# Fitting a minibinder to a DUF2141 protein

How do you bind a surface that mixes exposed strand backbone, greasy patches and flexible, positively charged side chains? Polar groups give up water on binding and need replacement partners, while nonpolar groups need a close fit. Here a 69-residue minibinder faces that problem on a DUF2141 domain-containing protein from Puniceispirillum.

Target sequence: MEQHLRFRTRLLIRIFLASTMVALATHYASAADLTIHVINENNSSGVAFISVQPASEANSFPRGKAIYNKKMAMIPHSKAKFTIKDIPSGAYAVSAFLDINNNQKLDMNLIGAPTEPYGFSNDARGLFGPPEFTDAAFIIKKDTMRNRHTIKIY

Starting binder: QEVDDVELFIDPDDPNYEEELRLLEEARKRLENYPDDAESPGFVAFRRAMARWQRLARGEDDDDDDEAA

Modelled complex:
């Protein structure tokens, strides 16, 4: 009986401490809304694939784990937007491509560069490869209702 | 996280309005055929393509890693 009670007490303390740690983490990490404006500057229609990656994935950008993925229909020279609510404040980057031939792939040429339209936040482009996270990164802040960032697909 | 619906802007006064509507409906039909419940193959393929591009840009061999290939 007492051993079971002490075990339950230790388990409840661990759960309480874990809940306190989570509450403190969420208390330090404020959240805000993120509006992403997507501009298709290409002369093709298709399905855009859009990924949002946090700073915790910076070393693996743009191949890292996304906190949010979105698919949307786009037409030539079109503009669209969507809003992601309750994103923790911090640094993020967006990557996107337009699947124009309905194969759900980013088509690449023989030297490994994309042949389908793509884009990154801040209009970031790498010299010989994809850009670094720091070039594409932007900050989401709690105190602004207008975390608005544009990605151009071309 | 909650996400508002996508807002795509088509100007009804644009002379190309009817063609833009047709293209949009075609693209929406393509989108309806894409998987919704699991991570779409397009996101997986994008990550693999980016990993290969990064390796080639760094002058490494085109030797795909495990899950990225």
């Amino acid at each position: 009986m007492e051993q079971h009670l002490r075990f339950r007490t230790r388990l409840l303390i661990r759960i309480f401490l874990a809940s306190t740690m989570v509450a403190l983490a969420t208390h330090y990490a404020s959240a805000a809304d993120l509006t992403i404006h997507v501009i298709n500057e290409n002369n093709s229609s298709g399905v855009a694939f859009i990924s949002v990656q946090p700073a915790s994935e910076a070393n693996s950008f743009p191949r890292g784990k996304a906190i949010y993925n979105k698919k949307m229909a786009m037409i030539p020279h079109s503009k669209a937007k969507f809003t992601i609510k309750d994103i923790p404040s911090g640094a993020y980057a967006v990557s996107a491509f337009l699947d124009i031939n309905n194969n759900q792939k980013l088509d690449m040429n023989l030297i490994g560069a994309p042949t389908e339209p793509y884009g990154f936040s801040n209009d970031a482009r790498g010299l010989f490869g994809p850009p670094e996270f720091t070039d594409a990164a932007f900050i989401i802040k709690k105190d602004t209702m207008r975390n608005r960032h544009t990605i151009k697909i071309y | 996280q909650e996400v508002d619906d996508v807002e795509l802007f088509i100007d009804p006064d644009d002379p190309n309005y009817e063609e833009e509507l047709r293209l949009l409906e075609e693209a929406r039909k393509r989108l309806e055929n894409y998987p919704d419940d699991a991570e779409s193959p397009g996101f997986v393929a994008f990550r693999r393509a980016m990993a290969r591009w990064q390796r080639l840009a760094r002058g490494e061999d085109d030797d795909d890693d495990d899950e990225a290939a």

All structures and binding effects here are computed, and would take experiments to confirm. Each trial modifies the running best binder and is compared with it; substitutions carry forward only where stated.

## Trial 1

Methionines in place of Glu7 and Arg28 are predicted to leave binding about unchanged. Met7 loses the salt bridge to target Lys81 but keeps the backbone hydrogen bond, while Met28 settles against target Ala73. The bridge may be dispensable, or the changes may cancel.

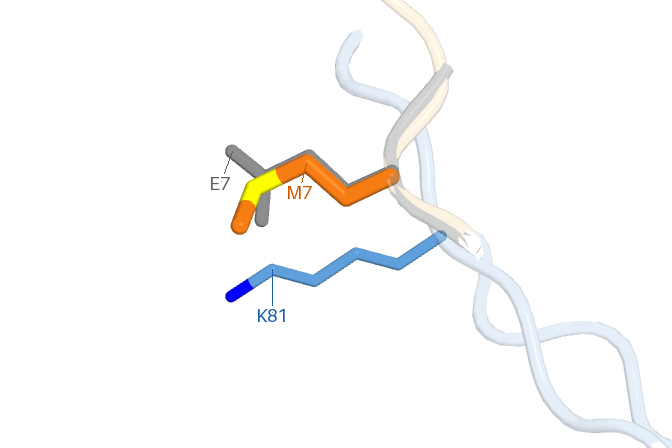
Methionine in place of Glu7 near target Lys81, with the old side chain gray, the new orange and target residues blue. Only one of the repeated predictions is pictured each time, with dashes for its possible hydrogen bonds; a bond that most other predictions lack is treated as absent in the text.

## Trial 2

Leucine in place of Phe43, with glutamate in place of Leu56, is computed to be unfavorable. The phenyl ring spans target Phe49, Ile50 and Asn69 through Lys71, whereas leucine reaches only Asn69. Position 56 stays peripheral, so lost ring packing is the likelier cause.

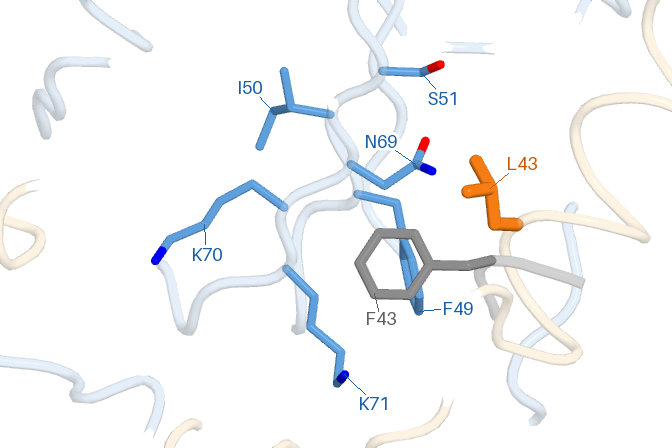
Leucine in place of Phe43 near target Phe49, Ile50 and Asn69.

## Trial 3

Tyrosine in place of Phe9 and leucine in place of Phe43 are predicted to impair binding. Tyr9 loses the backbone hydrogen bond to target Lys79, and Leu43 trades the ring's contacts for target Phe97. Leucine again looks like a poor substitute for that broad, flat surface.

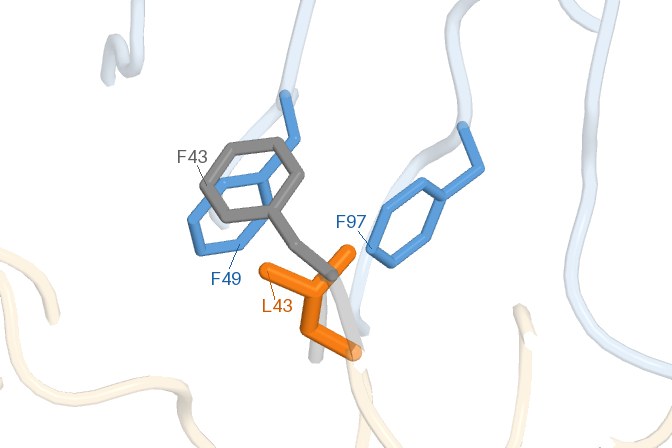
Leucine in place of Phe43 near target Phe49 and Phe97, with the old binder overlaid on the new pose.

## Trial 4

With tyrosine in place of Arg30 and leucine in place of Ser40, predicted binding is greatly impaired. Arg30 lies against target Asn102, and Ser40 hydrogen-bonds to target Gln104, which leucine's side chain cannot do. The variant has no reliable modelled placement, so the cause remains uncertain.

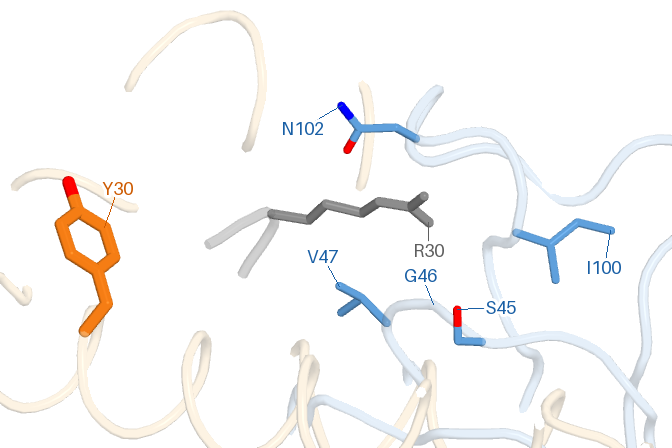
Tyrosine in place of Arg30 near target Ser45 and Asn102, with the variant overlaid on the earlier pose.

## Trial 5

Arginine in place of Leu23, plus aspartate in place of Pro35, is computed to be unfavorable. Originally, Leu23 covers target Ile75 and Pro76, and Pro35's backbone hydrogen-bonds to target Lys71. Charge may suit that nonpolar patch poorly, but the new arrangement is too uncertain to tell.

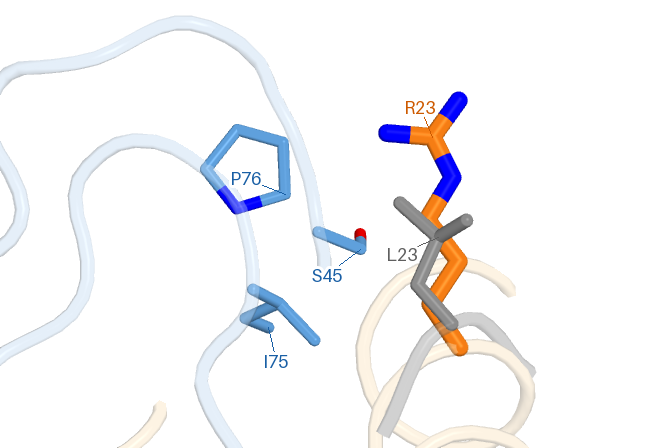
Arginine in place of Leu23 near target Ile75 and Pro76.

## Trial 6

Serine in place of Asp4 and arginine in place of Glu20 are predicted to improve binding. Ser4 gives up a salt bridge to target Lys85 but adds packing and hydrogen bonding at target Thr83. Arg20, in the first helix, stays against target Ile75 and donates hydrogen bonds to the backbone of Pro76 and His77, which glutamate's carboxylate cannot. Either could help, and both carry forward.

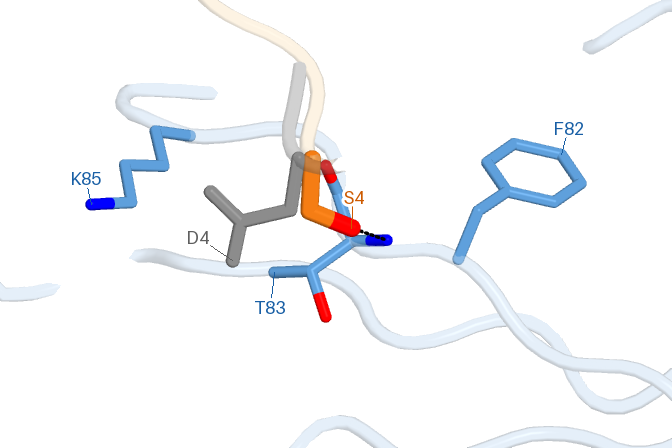
Serine in place of Asp4 near target Thr83 and Lys85.

## Trial 7

Putting aspartate in place of Ser4 and arginine in place of Leu23 is predicted to impair binding. The salt bridge to target Lys85 returns, but serine's extra contacts with target Thr83 disappear. Arg23 only grazes target Ile75, where leucine fits snugly.

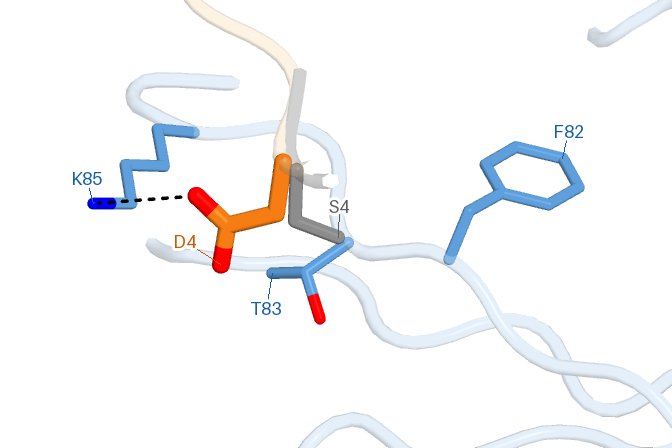
Aspartate in place of Ser4 near target Thr83 and Lys85.

## Trial 8

Aspartate in place of Val6, asparagine in place of Arg20 and alanine in place of Arg52 are computed to be unfavorable together. Asp6 gains a salt bridge to target Lys70, and position 52 stays off the interface. Asn20, probably too short, loses the hydrogen bonds to target Pro76 and His77.

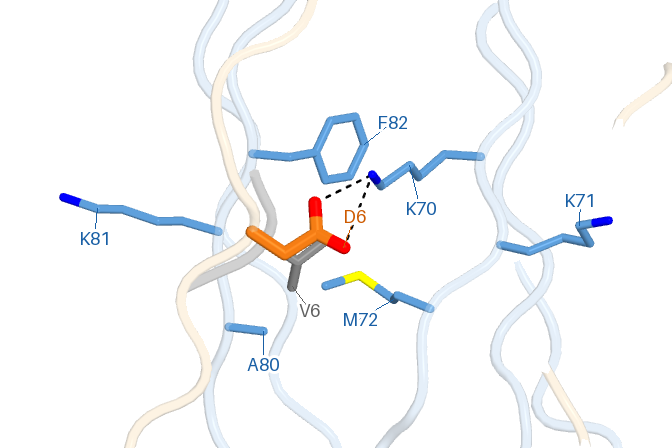
Aspartate in place of Val6 near target Lys70 and Met72.

## Trial 9

Glutamate in place of Ser4, with tyrosine in place of Arg20, is predicted to impair binding. Glu4 pairs with target Lys85 and Tyr20 lies against target Ile75 and Pro76, but both side chains lose their predecessors' hydrogen bonds to target backbone. An exposed salt bridge, competing with water, may be poor compensation.

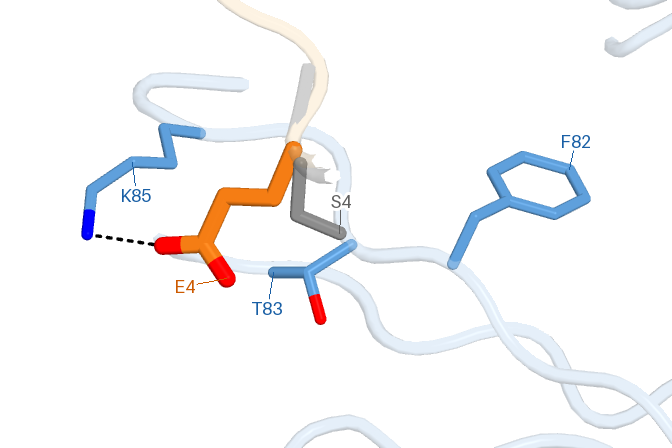
Glutamate in place of Ser4 near target Thr83 and Lys85.

## Trial 10

For aspartate in place of Phe9 and tyrosine in place of Ala27, the computed effect is unfavorable. Asp9 keeps its backbone bond to target Lys79, and Tyr27 extends beyond target Ala73 to Ser45 and Gly46. Binder Leu8 and Ile10 lose packing, however, suggesting that the strand is disturbed.

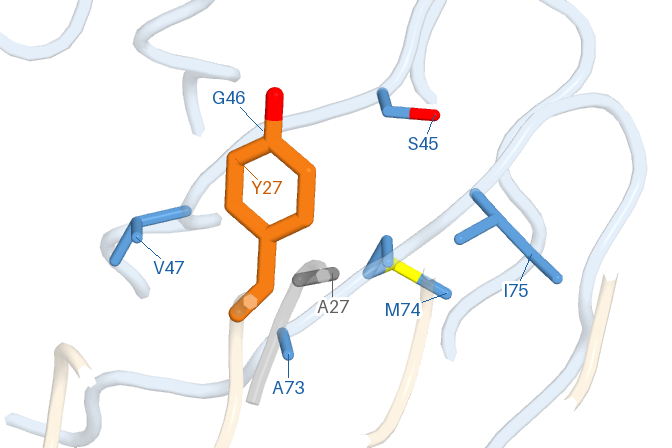
Tyrosine in place of Ala27 near target Ser45, Gly46 and Ala73.

## Trial 11

Asparagine in place of Glu2 and serine in place of Ala45 are computed to be favorable. Asn2 keeps the backbone bond to target Lys85 and now rests against it. Ser45, in the second helix, stays beside target Lys105 while its hydroxyl bonds to the backbone of target Leu106, plausibly a useful anchor for little added bulk. Both join the running best.

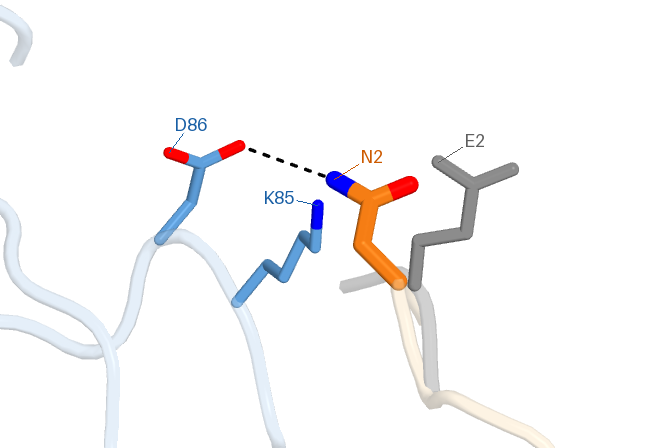
Asparagine in place of Glu2 near target Lys85 and Asp86.

## Trial 12

Glutamate in place of Leu31, phenylalanine in place of Arg47 and aspartate in place of Met50 are predicted to impair binding severely. Glu31 gains a backbone partner in target Ala73 but brings charge against target Val47 and Met72. Phe47 leaves target Arg63 for the Phe128 loop, and Asp50 loses methionine's contacts with target Pro62, Arg63 and Pro130. Acids in nonpolar positions are plausible culprits, though none is tested alone.

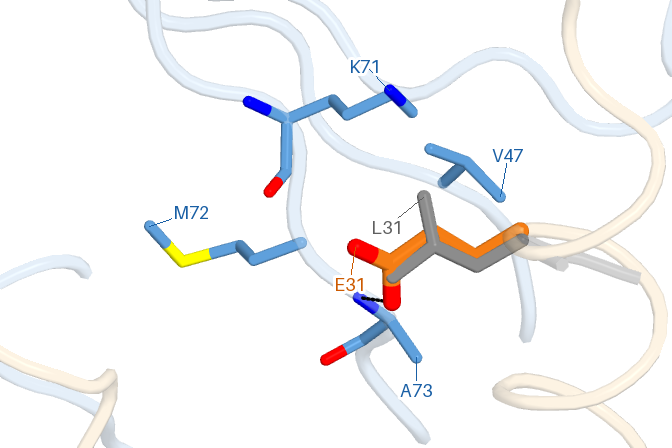
Glutamate in place of Leu31 near target Val47, Met72 and Ala73.

## Trial 13

Isoleucine in place of Leu24, with leucine in place of Arg47, is computed to be strongly unfavorable. Ile24 still touches target Ile75, adding Ala73, and Leu47 still meets target Arg63. Some packing slips elsewhere, but the contacts don't explain so large a drop.

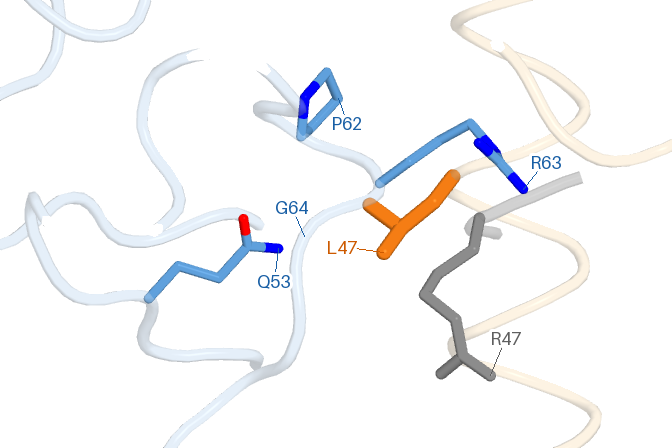
Leucine in place of Arg47 near target Pro62 and Arg63.

## Trial 14

Tyrosine in place of Leu8 and glutamates in place of Ala38 and Gln54 are predicted to improve binding. Tyr8 leaves target Met74, keeps Ala80 and hydrogen-bonds to the backbone of Ala73. Glu54 exchanges hydrogen bonds to target Phe61 and Arg63 for a salt bridge with Arg63, while position 38 remains marginal. The new polar pairings probably contribute, and all three substitutions carry forward.

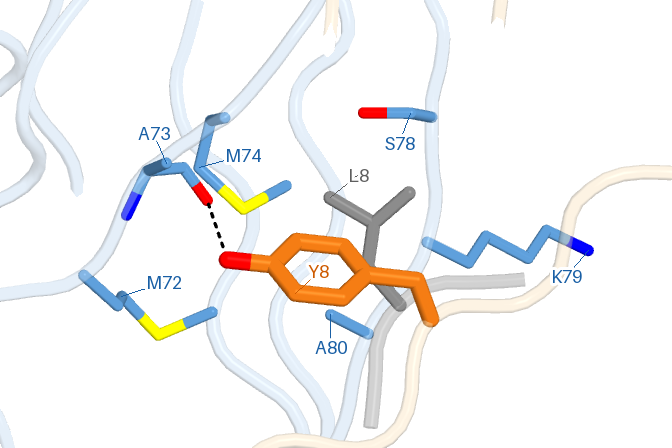
Tyrosine in place of Leu8 near target Ala73, Met74 and Ala80.

## Trial 15

Leucine in place of Tyr34 and alanine in place of Gly42 are computed to be roughly neutral. Leu34 preserves packing around target Val47 and Phe49 but loses hydrogen bonds to target Asp99 and Asn102. Ala42 swaps a backbone bond to target Gln104 for packing that includes Phe49 and Phe97, perhaps offsetting the losses.

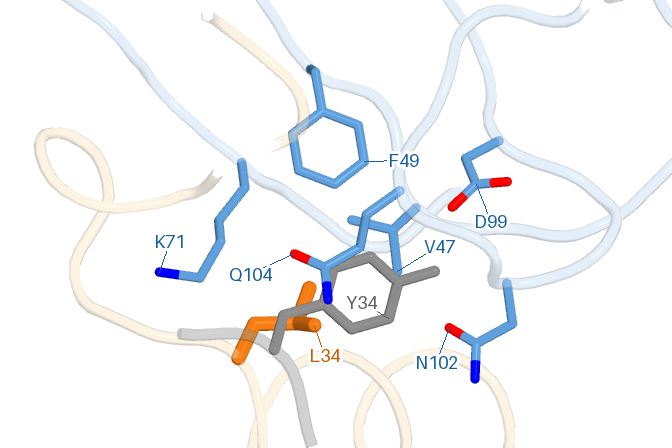
Leucine in place of Tyr34 near target Phe49, Asp99 and Asn102.

## Trial 16

Proline in place of Val6, threonine in place of Ala27 and aspartate in place of Glu32 leave predicted binding much the same. Pro6 keeps contact with target Met72, Thr27 adds target Gly46 to Ala73, and position 32 stays clear. Modest shape changes seem tolerated here.

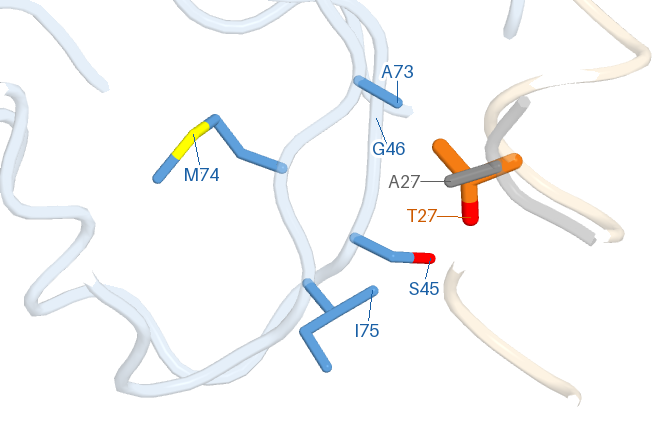
Threonine in place of Ala27 near target Gly46 and Ala73.

## Trial 17

Aspartate in place of Ser4, phenylalanine in place of Tyr34 and alanine in place of Leu56 are computed to be unfavorable. Asp4 loses target Thr83, and neighboring binder residues come loose. Phe34 loses tyrosine's hydrogen bonds and, unlike leucine, its packing against target Val47 and Phe49, so the missing hydroxyl may not be the whole story. Position 56 remains peripheral.

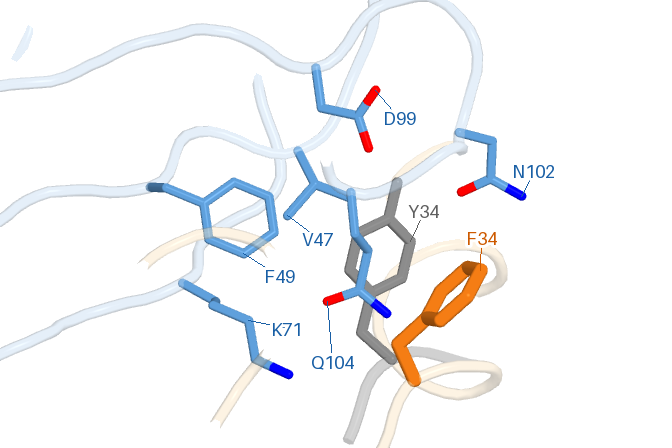
Phenylalanine in place of Tyr34 near target Val47, Phe49 and Asp99.

## Trial 18

With alanine in place of Arg20 and methionines in place of Ser40 and Phe46, binding is predicted to be greatly impaired. Ala20 loses the hydrogen bonds to target Pro76 and His77, and Met40 finds no lasting partner. Met46 keeps target Phe97 and gains Ala96 but loses Pro62, Ser95, Leu106 and Phe120, suggesting that a flexible chain underfills the ring's pocket.

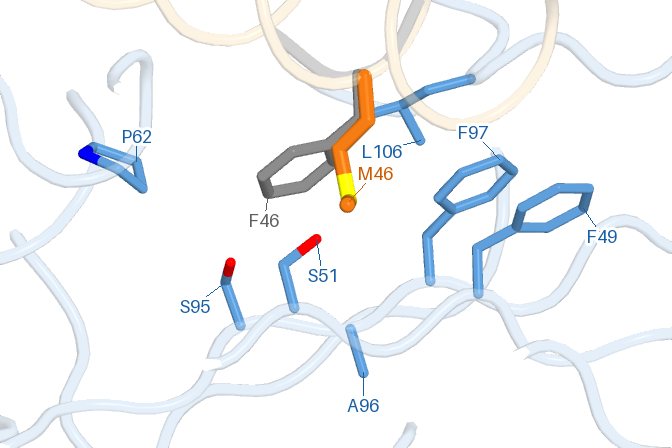
Methionine in place of Phe46 near target Pro62, Phe97 and Leu106.

## Trial 19

Glutamate in place of Gln1, methionine in place of Val6 and valine in place of Ile10 are predicted to impair binding. Met6 adds target Lys70 to Met72, but positions 1 and 10 lose their faint contacts. Binder Phe9 also stops packing along target Lys79 through Lys81, which may outweigh the gain.

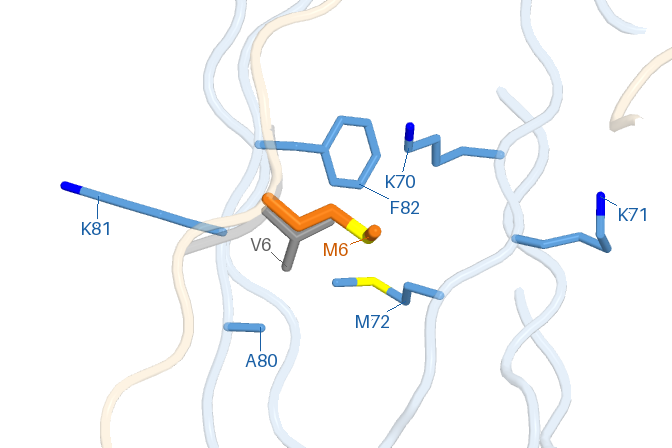
Methionine in place of Val6 near target Lys70 and Met72.

## The resulting design

The overall best comes from trial 14 and combines Asn2, Ser4, Tyr8, Arg20, Glu38, Ser45 and Glu54. It is predicted to bind far better than the starting design, with a confidently modelled interface.

Final binder: QNVSDVEYFIDPDDPNYEERLRLLEEARKRLENYPDDEESPGFVSFRRAMARWERLARGEDDDDDDEAA

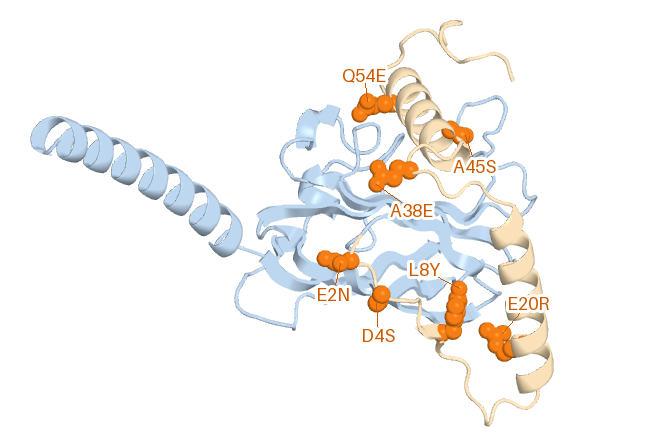
The final complex, with the target pale blue, the binder pale orange and side chains that differ from the start as orange spheres.

## What this target wants

Since substitutions come in groups, individual preferences are inferences. The predictions favor backbone pairing from binder positions 2, 4, 7 and 9 along the target strand from Lys79 to Lys85. They also favor side chains that hydrogen-bond to target backbone: serine at 4 and 45, tyrosine at 8 and arginine at 20.

The favored nonpolar core has binder Leu23 against target Ile75, Leu31 against Val47 and Met72, and phenylalanines at 43 and 46 over Phe49 and Phe97. Binder Met50 covers target Pro62, and Trp53, never varied, spans target Met108 to Pro130. Binder Glu54 complements target Arg63, and Arg47 is worth keeping, though the reason is unclear.

The predictions argue against shrinking those phenylalanines, putting charge at 23, 31 or 50, or giving up hydrogen bonds to target backbone for a salt bridge to a lysine.